The starting design is a 70-residue helical minibinder with the sequence: MTEEEDEERFRRKQRLNRQAFSVLLSPEGDPDEKIRGFIRLMEEVFADGDASEVLFSDQLDDLRAILARR

Its target is a putative hemerythrin-like metal-binding domain-containing protein from Terasakiella: MIEISWAYKKHSVGNDKLDEQHKMLLNLINQLFVQSSVLVNPEHDKGYGFILDALMKYVDGHLAYEESLLEQIGYADLDNHKIAHQKFLDKVQSLSLESADEGLKKDLVHFLMNWWENHIMTEDMKYKPFVEALSN

The two are predicted to dock like this:
């Protein structure tokens, strides 16, 4: 598994605020990936936990911001988008409760990385035409 | 901002972000100085008026509250 890099053509939803939030999410996910790869002493578990907590708080804020924006503009597929977000949150919570060992930490990181890119490139791209009209 | 400028901005912020966590999570040093170092580096990450910084501000405020209790 390798870190995901931000690629404008691939990941931009054409809205500066959403793009910056997606970039920061990616930074935190990549940071968690780095921390999960460390094989040294018990202190690394505290670092992983701190980064995961910061990531989850940021995720909650971002998903709420995105859903509120989509509601404000009357995005027709909002209910399905919220369902996708809830499935993500449920899976992260399940994997987080099981992340006591190194294998389960890698499963969580792998899930977060795949979800970030796939969700942007599928579900978020569906709303791109509507949020481009708001930015700039 | 061009595609290349946007991607370079991301890489610069990622390098700063990684440095900030390295400072914070270092195994040695004074805990308060590590927190101060992390905050300074994260403030540099957001110095360009990054619109996403408001969502991260709660984490920074928690750390500032730890320092204020000294």
């Amino acid at each position: 598994m390798i870190e995901i890099s931000w690629a404008y053509k691939k990941h931009s939803v054409g809205n500066d605020k959403l793009d910056e939030q997606h970039k920061m999410l990616l930074n935190l996910i990549n940071q968690l990936f780095v921390q999960s790869s460390v094989l040294v002493n018990p202190e690394h578990d505290k670092g992983y936990g701190f980064i995961l907590d910061a990531l989850m708080k940021y995720v909650d804020g971002h998903l709420a911001y995105e859903e509120s924006l989509l509601e404000q503009i009357g995005y027709a597929d909002l209910d399905n988008h919220k369902i996708a977000h809830q499935k993500f949150l449920d899976k992260v919570q399940s994997l987080s409760l099981e992340s006591a060992d190194e294998g389960l930490k890698k499963d969580l990181v792998h899930f977060l990385m795949n979800w970030w890119e796939n969700h942007i490139m599928t579900e978020d791209m569906k709303y791109k035409p509507f949020v481009e009209a708001l930015s700039n | 901002m061009t595609e290349e400028e946007d991607e370079e901005r991301f890489r610069r912020k990622q390098r700063l972000n990684r440095q900030a966590f390295s400072v914070l999570l270092s195994p040695e040093g004074d805990p308060d100085e590590k927190i101060r170092g992390f905050i300074r580096l994260m403030e540099e990450v957001f110095a360009d008026g990054d619109a996403s910084e408001v969502l991260f501000s709660d984490q920074l405020d928690d750390l500032r509250a730890i320092l204020a209790r000294r």

Binder helix 1 runs from a charged and aromatic patch around target Trp6, Tyr8 and Lys23 to a hydrophobic patch around target Phe50. Helix 2 touches target Met24, and helix 3 lies against target Gln21 and Tyr58. All structures and binding changes described here are computed predictions, not measurements. Each variant mutates the binder and is compared with the parent, the best design up to that point.

Asp6Arg/Phe46Tyr replaces an aspartate that hydrogen-bonds to target Trp6 and forms a salt bridge with target Lys23, along with a ring resting on target Met24. Predicted affinity decreases sharply. The variant cannot be placed reliably, so its contacts are unknown, but an arginine could be repelled by target Lys23.

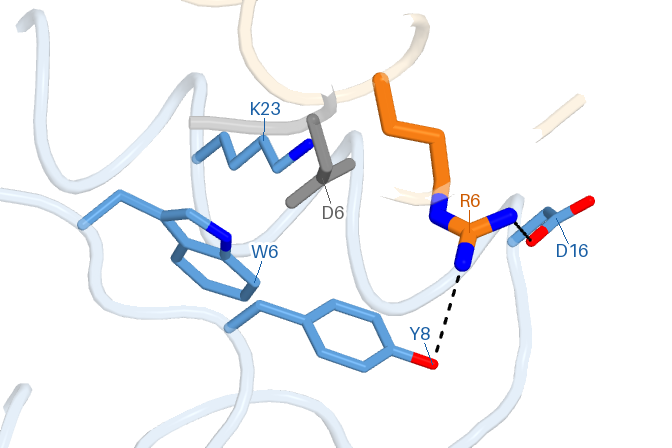
Asp6Arg is shown near target Trp6, Tyr8 and Lys23, with the old side chain gray, the new one orange and target residues blue. These views use one predicted model apiece and draw its polar contacts as dashes; the description keeps to bonds found in a majority of the models.

Glu7Ser/Leu25Lys changes a glutamate hydrogen-bonded to the backbone of target Tyr8 and a leucine covering target Gly47 and Ile51. The pair is predicted to destabilize the complex strongly. Ser7 only grazes target Trp6, while Lys25 hydrogen-bonds to target Gln35 and His44. These new bonds apparently cannot make up for the lost backbone bond and nonpolar packing.

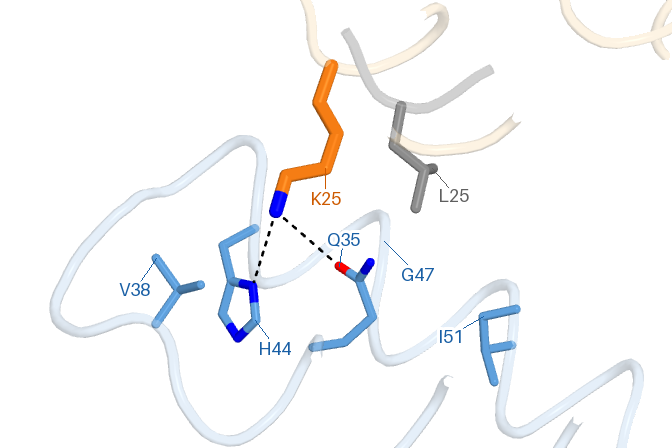
Leu25Lys is shown with target Gln35, His44, Gly47 and Ile51.

Glu3Arg/Asp6Glu reverses a charge lying against target Tyr8 and Lys9 and lengthens the acid bonded to target Trp6 and Lys23. A large decrease in predicted affinity follows. Arg3 loses contact with target Lys9, and Glu6 keeps the salt bridge but not the bond to target Trp6. Charge repulsion at position 3, altered geometry at position 6, or both may be responsible.

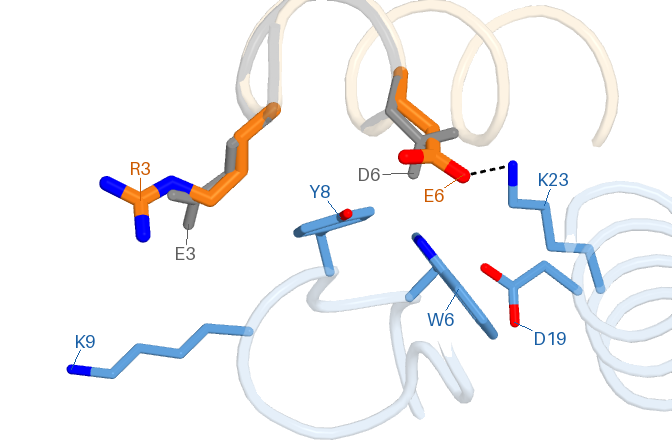
Glu3Arg/Asp6Glu is shown with target Trp6, Tyr8, Lys9 and Lys23.

Phe10Tyr/Lys13Ser adds a hydroxyl to a ring seated among target Trp6, Lys23, Leu26 and Asn27, and replaces a lysine paired with target Glu20. Predicted affinity increases, and this variant becomes the parent. Tyr10 retains most of the ring's packing, and both new residues hydrogen-bond to target Asn27. Satisfying that amide probably outweighs the lost salt bridge, although neither mutation can be credited alone.

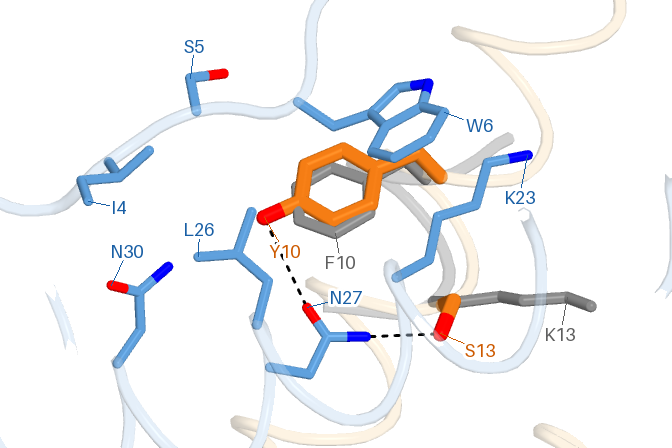
Phe10Tyr/Lys13Ser is shown with target Trp6, Lys23, Leu26 and Asn27.

Glu7Leu/Phe46Leu puts leucines in place of the glutamate bonded to target Tyr8 and the ring on target Met24. The complex is predicted to be greatly destabilized. Leu7 and Leu46 hardly reach target Trp6 and Met24, respectively, which suggests that neither substitutes for the interaction it removes.

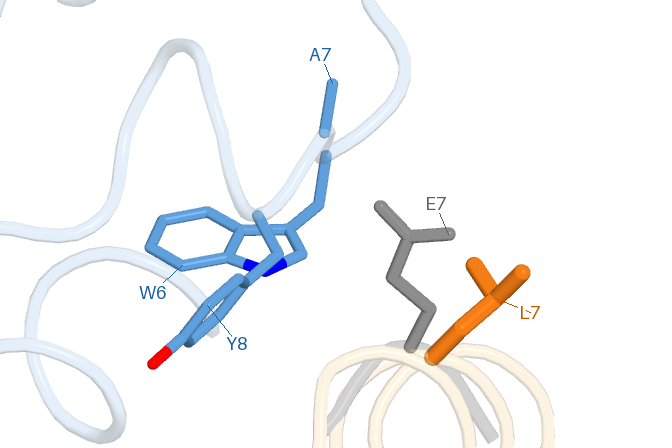
Glu7Leu is shown with target Trp6, Ala7 and Tyr8.

Glu7Tyr changes only the glutamate that bonds to the backbone of target Tyr8. Predicted affinity decreases. The tyrosine finds no lasting partner on the target. Serine and leucine also forfeit the backbone hydrogen bond, so that bond is the likely value of Glu7.

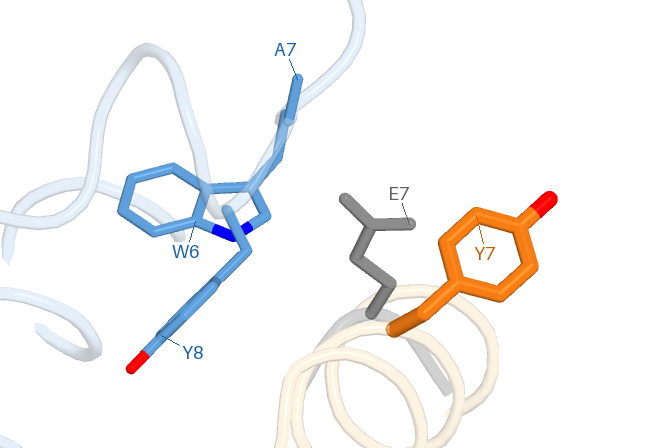
Glu7Tyr is shown with target Trp6, Ala7 and Tyr8.

Asp6Val/Leu55Gln removes the acid that engages target Trp6 and Lys23 and a leucine nestled among target Gln21, Tyr58, Gly61 and His62. Together they are predicted to destabilize the complex severely. No dependable binding arrangement emerges, so contacts cannot explain the result. On chemical grounds, valine cannot make the aspartate's polar bonds, and glutamine may pack less well than leucine.

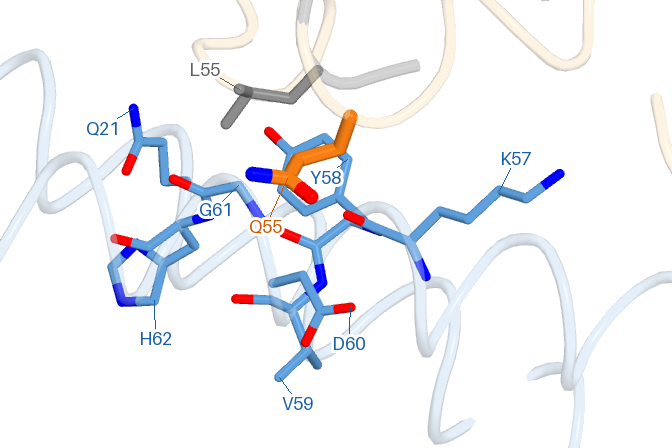
Leu55Gln, laid onto the parent's pose, is shown with target Gln21, Tyr58, Gly61 and His62.

Asp50Gly/Phe56Leu trims an aspartate lying against target Glu20 and a ring touching target Met24, Ala54 and Tyr58. The result is a decrease in predicted affinity. Gly50 makes no consistent contact, and Leu56 reaches only target Tyr58. Reduced nonpolar coverage is a plausible cause, and glycine may also loosen the start of helix 3.

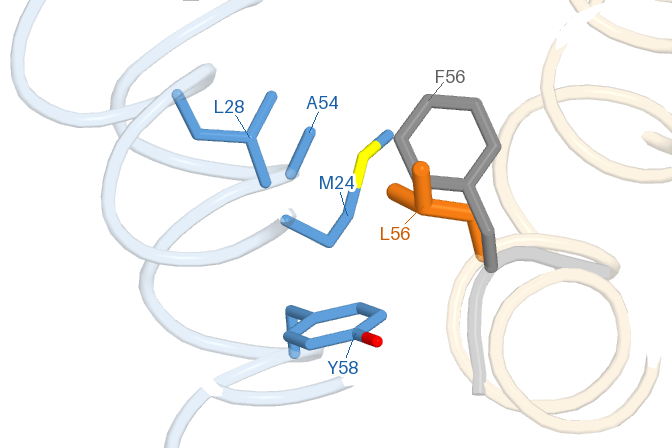
Phe56Leu is shown with target Met24, Leu28, Ala54 and Tyr58.

Leu24Gly/Leu55Phe exchanges the leucine on target Phe50 and the leucine beside target Tyr58 and His62. Predicted affinity decreases steeply. Gly24 loses hold of the target, while Phe55 keeps the leucine's partners and adds target Tyr65. Binder Phe56 also leaves target Met24, so the cost may come from missing packing at position 24 or from the larger ring disturbing its neighbor.

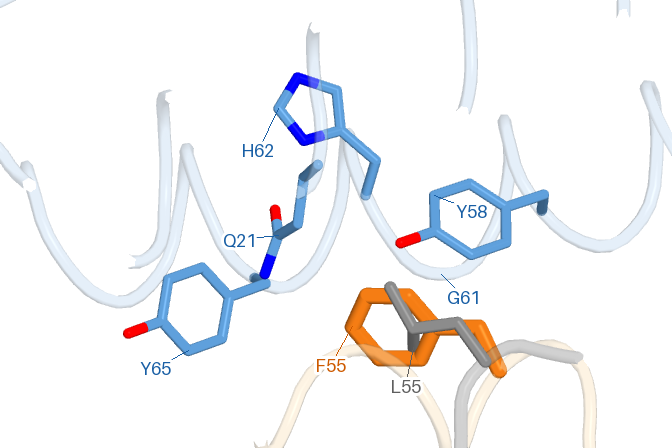
Leu55Phe is shown with target Gln21, Tyr58, His62 and Tyr65.

Gln59Thr shortens a helix 3 side chain that leans on target Ala54 and Lys57. The mutation is predicted to stabilize the complex and is carried forward. Thr59 sits against target Phe50 and Ala54, and binder Met42 now reaches target Met24. A compact residue bearing a methyl group probably suits this nonpolar surface better than a long amide.

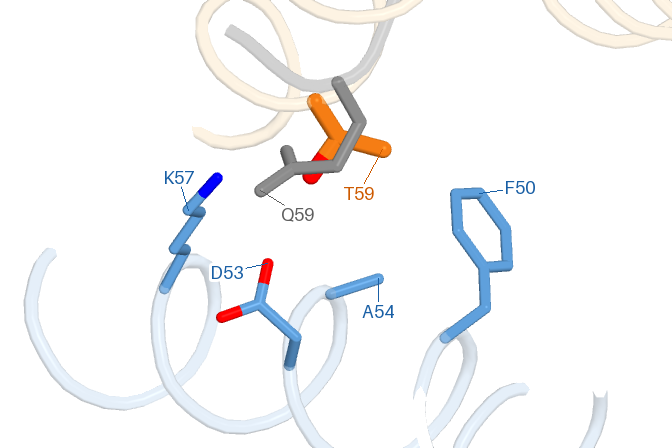
Gln59Thr is shown with target Phe50, Ala54 and Lys57.

Asn17Thr alters a helix 1 residue in contact with target Met24 and Asn27. Predicted affinity is essentially unchanged, and the parent is retained. Thr17 still touches target Asn27 but not target Met24, suggesting that the latter contact contributes little from this position.

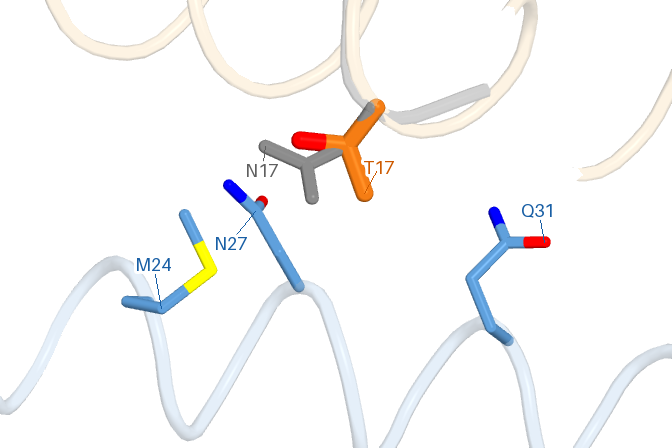
Asn17Thr is shown with target Met24, Asn27 and Gln31.

Asp62Gln neutralizes an acid that forms a salt bridge with target Lys57. The predicted stability of the complex stays about the same, so the mutation is not kept. Gln62 hydrogen-bonds to the same lysine, which may mean that the charge is dispensable.

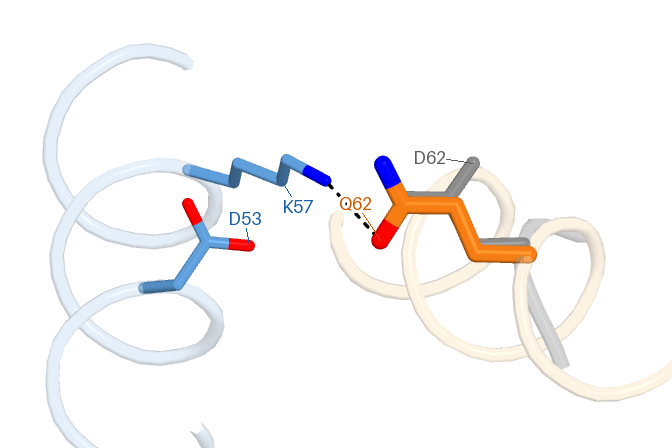
Asp62Gln is shown with target Asp53 and Lys57.

Asp6Phe/Leu25Trp introduces aromatic rings where the aspartate bonds to target Trp6 and Lys23 and the leucine rests on target Gly47. There is a large decrease in predicted affinity. Phe6 lies against target Trp6 and Tyr8 but also the charged target residues Asp19, Glu20 and Lys23, while Trp25 spreads over target Lys46, Gly47 and Phe50. The broader packing seemingly fails to offset the lost polar bonds and the departure of binder Phe56 from target Tyr58.

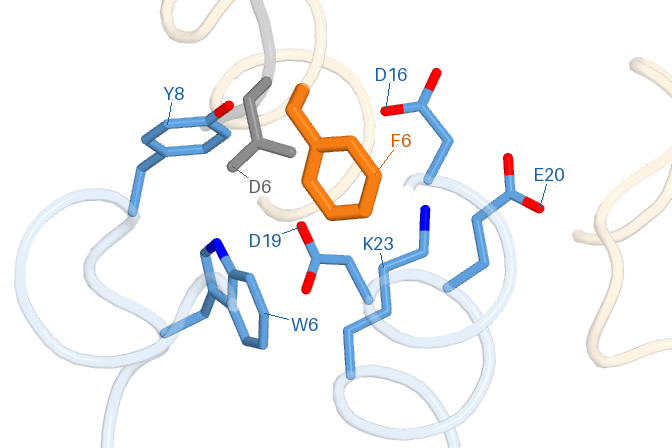
Asp6Phe is shown with target Trp6, Tyr8, Asp19, Glu20 and Lys23.

Asp62Val swaps the salt-bridge partner of target Lys57 for a small nonpolar residue. Predicted affinity holds roughly level, and the parent stays. Val62 only brushes the lysine. Taken with the glutamine variant, this implies that the salt bridge adds little.

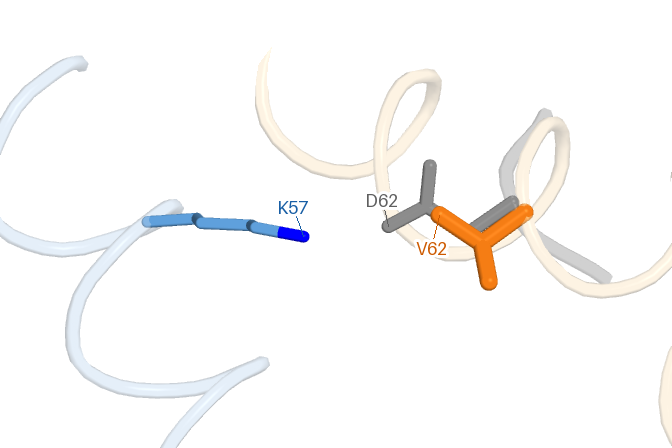
Asp62Val is shown with target Lys57.

Gly49Leu/Asp50Pro changes a loop glycine with no regular target contact and the adjacent aspartate, which now only skims target Glu20. The pair is predicted to stabilize the complex, and the variant becomes the parent. Leu49 lies across target Glu20, Lys23 and Met24, Pro50 meets target Glu20, and binder Ala51 gains backbone hydrogen bonds with target Glu20 and Gln21. New packing, a stiffer entry to helix 3 and removal of an acid near another acid may all contribute.

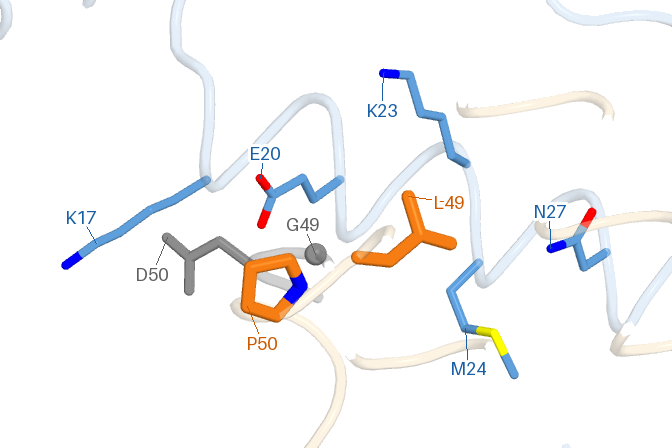
Gly49Leu/Asp50Pro is shown with target Glu20, Lys23 and Met24.

Leu49Ile/Leu55Trp reshapes the loop leucine on target Glu20, Lys23 and Met24 and enlarges the leucine beside target Tyr58 and His62. Predicted affinity decreases. Both positions keep their partners, and Trp55 adds target Tyr65, but binder Ala51 loses its bond to target Gln21 and the hydrogen bonds of binder Ser52 rearrange. As with phenylalanine, bulk at position 55 may displace nearby residues, though an effect of Ile49 cannot be excluded.

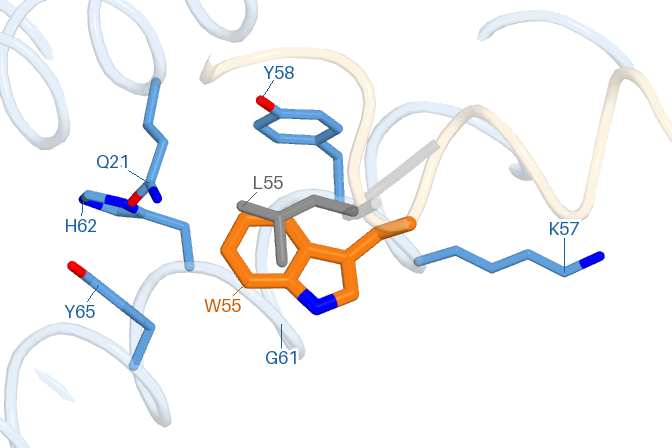
Leu55Trp is shown with target Gln21, Tyr58, His62 and Tyr65.

The best design overall carries Phe10Tyr/Lys13Ser/Gly49Leu/Asp50Pro/Gln59Thr. Its predicted affinity is far higher than that of the starting design, and its interface is modelled with confidence. Its sequence is: MTEEEDEERYRRSQRLNRQAFSVLLSPEGDPDEKIRGFIRLMEEVFADLPASEVLFSDTLDDLRAILARR

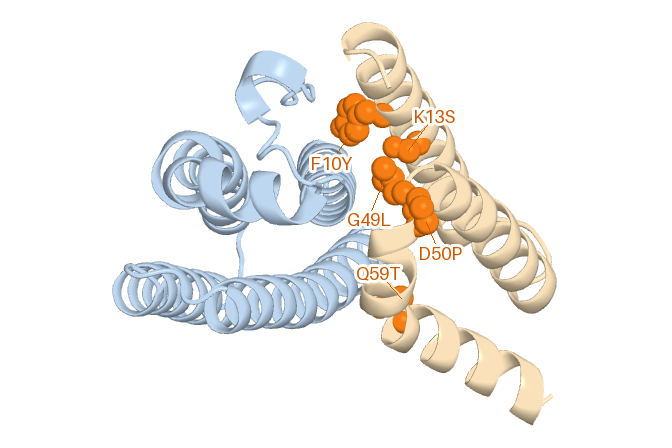
The final complex is shown with the target pale blue, the binder pale orange and the side chains that differ from the start as orange spheres.

Against this target, the predictions favor a binder whose first helix begins with acids: Glu3 by target Lys9, Asp6 bonded to target Trp6 and Lys23, and Glu7 on the backbone of target Tyr8. Only Glu7 is tested alone, but every variant replacing Asp6 fares much worse, even with glutamate. Further along, they favor hydroxyl groups directed at target Asn27, supplied by aromatic Tyr10 and small Ser13.

The rest of the modelled interface is largely nonpolar. Binder Phe21, Leu24, Leu25 and compact Thr59 cover the region around target Phe50, while binder Phe46, Leu49 and Phe56 gather on target Met24 and binder Leu55 fits beside target Tyr58. Leucine followed by proline is favored at the entry to helix 3, and binder positions 17 and 62 tolerate the substitutions tried. The predictions argue against losing the helix 1 acids and, on the evidence of paired mutations, against shrinking binder residues 24, 46 or 56 or placing polar or bulky aromatic side chains at binder positions 25 and 55.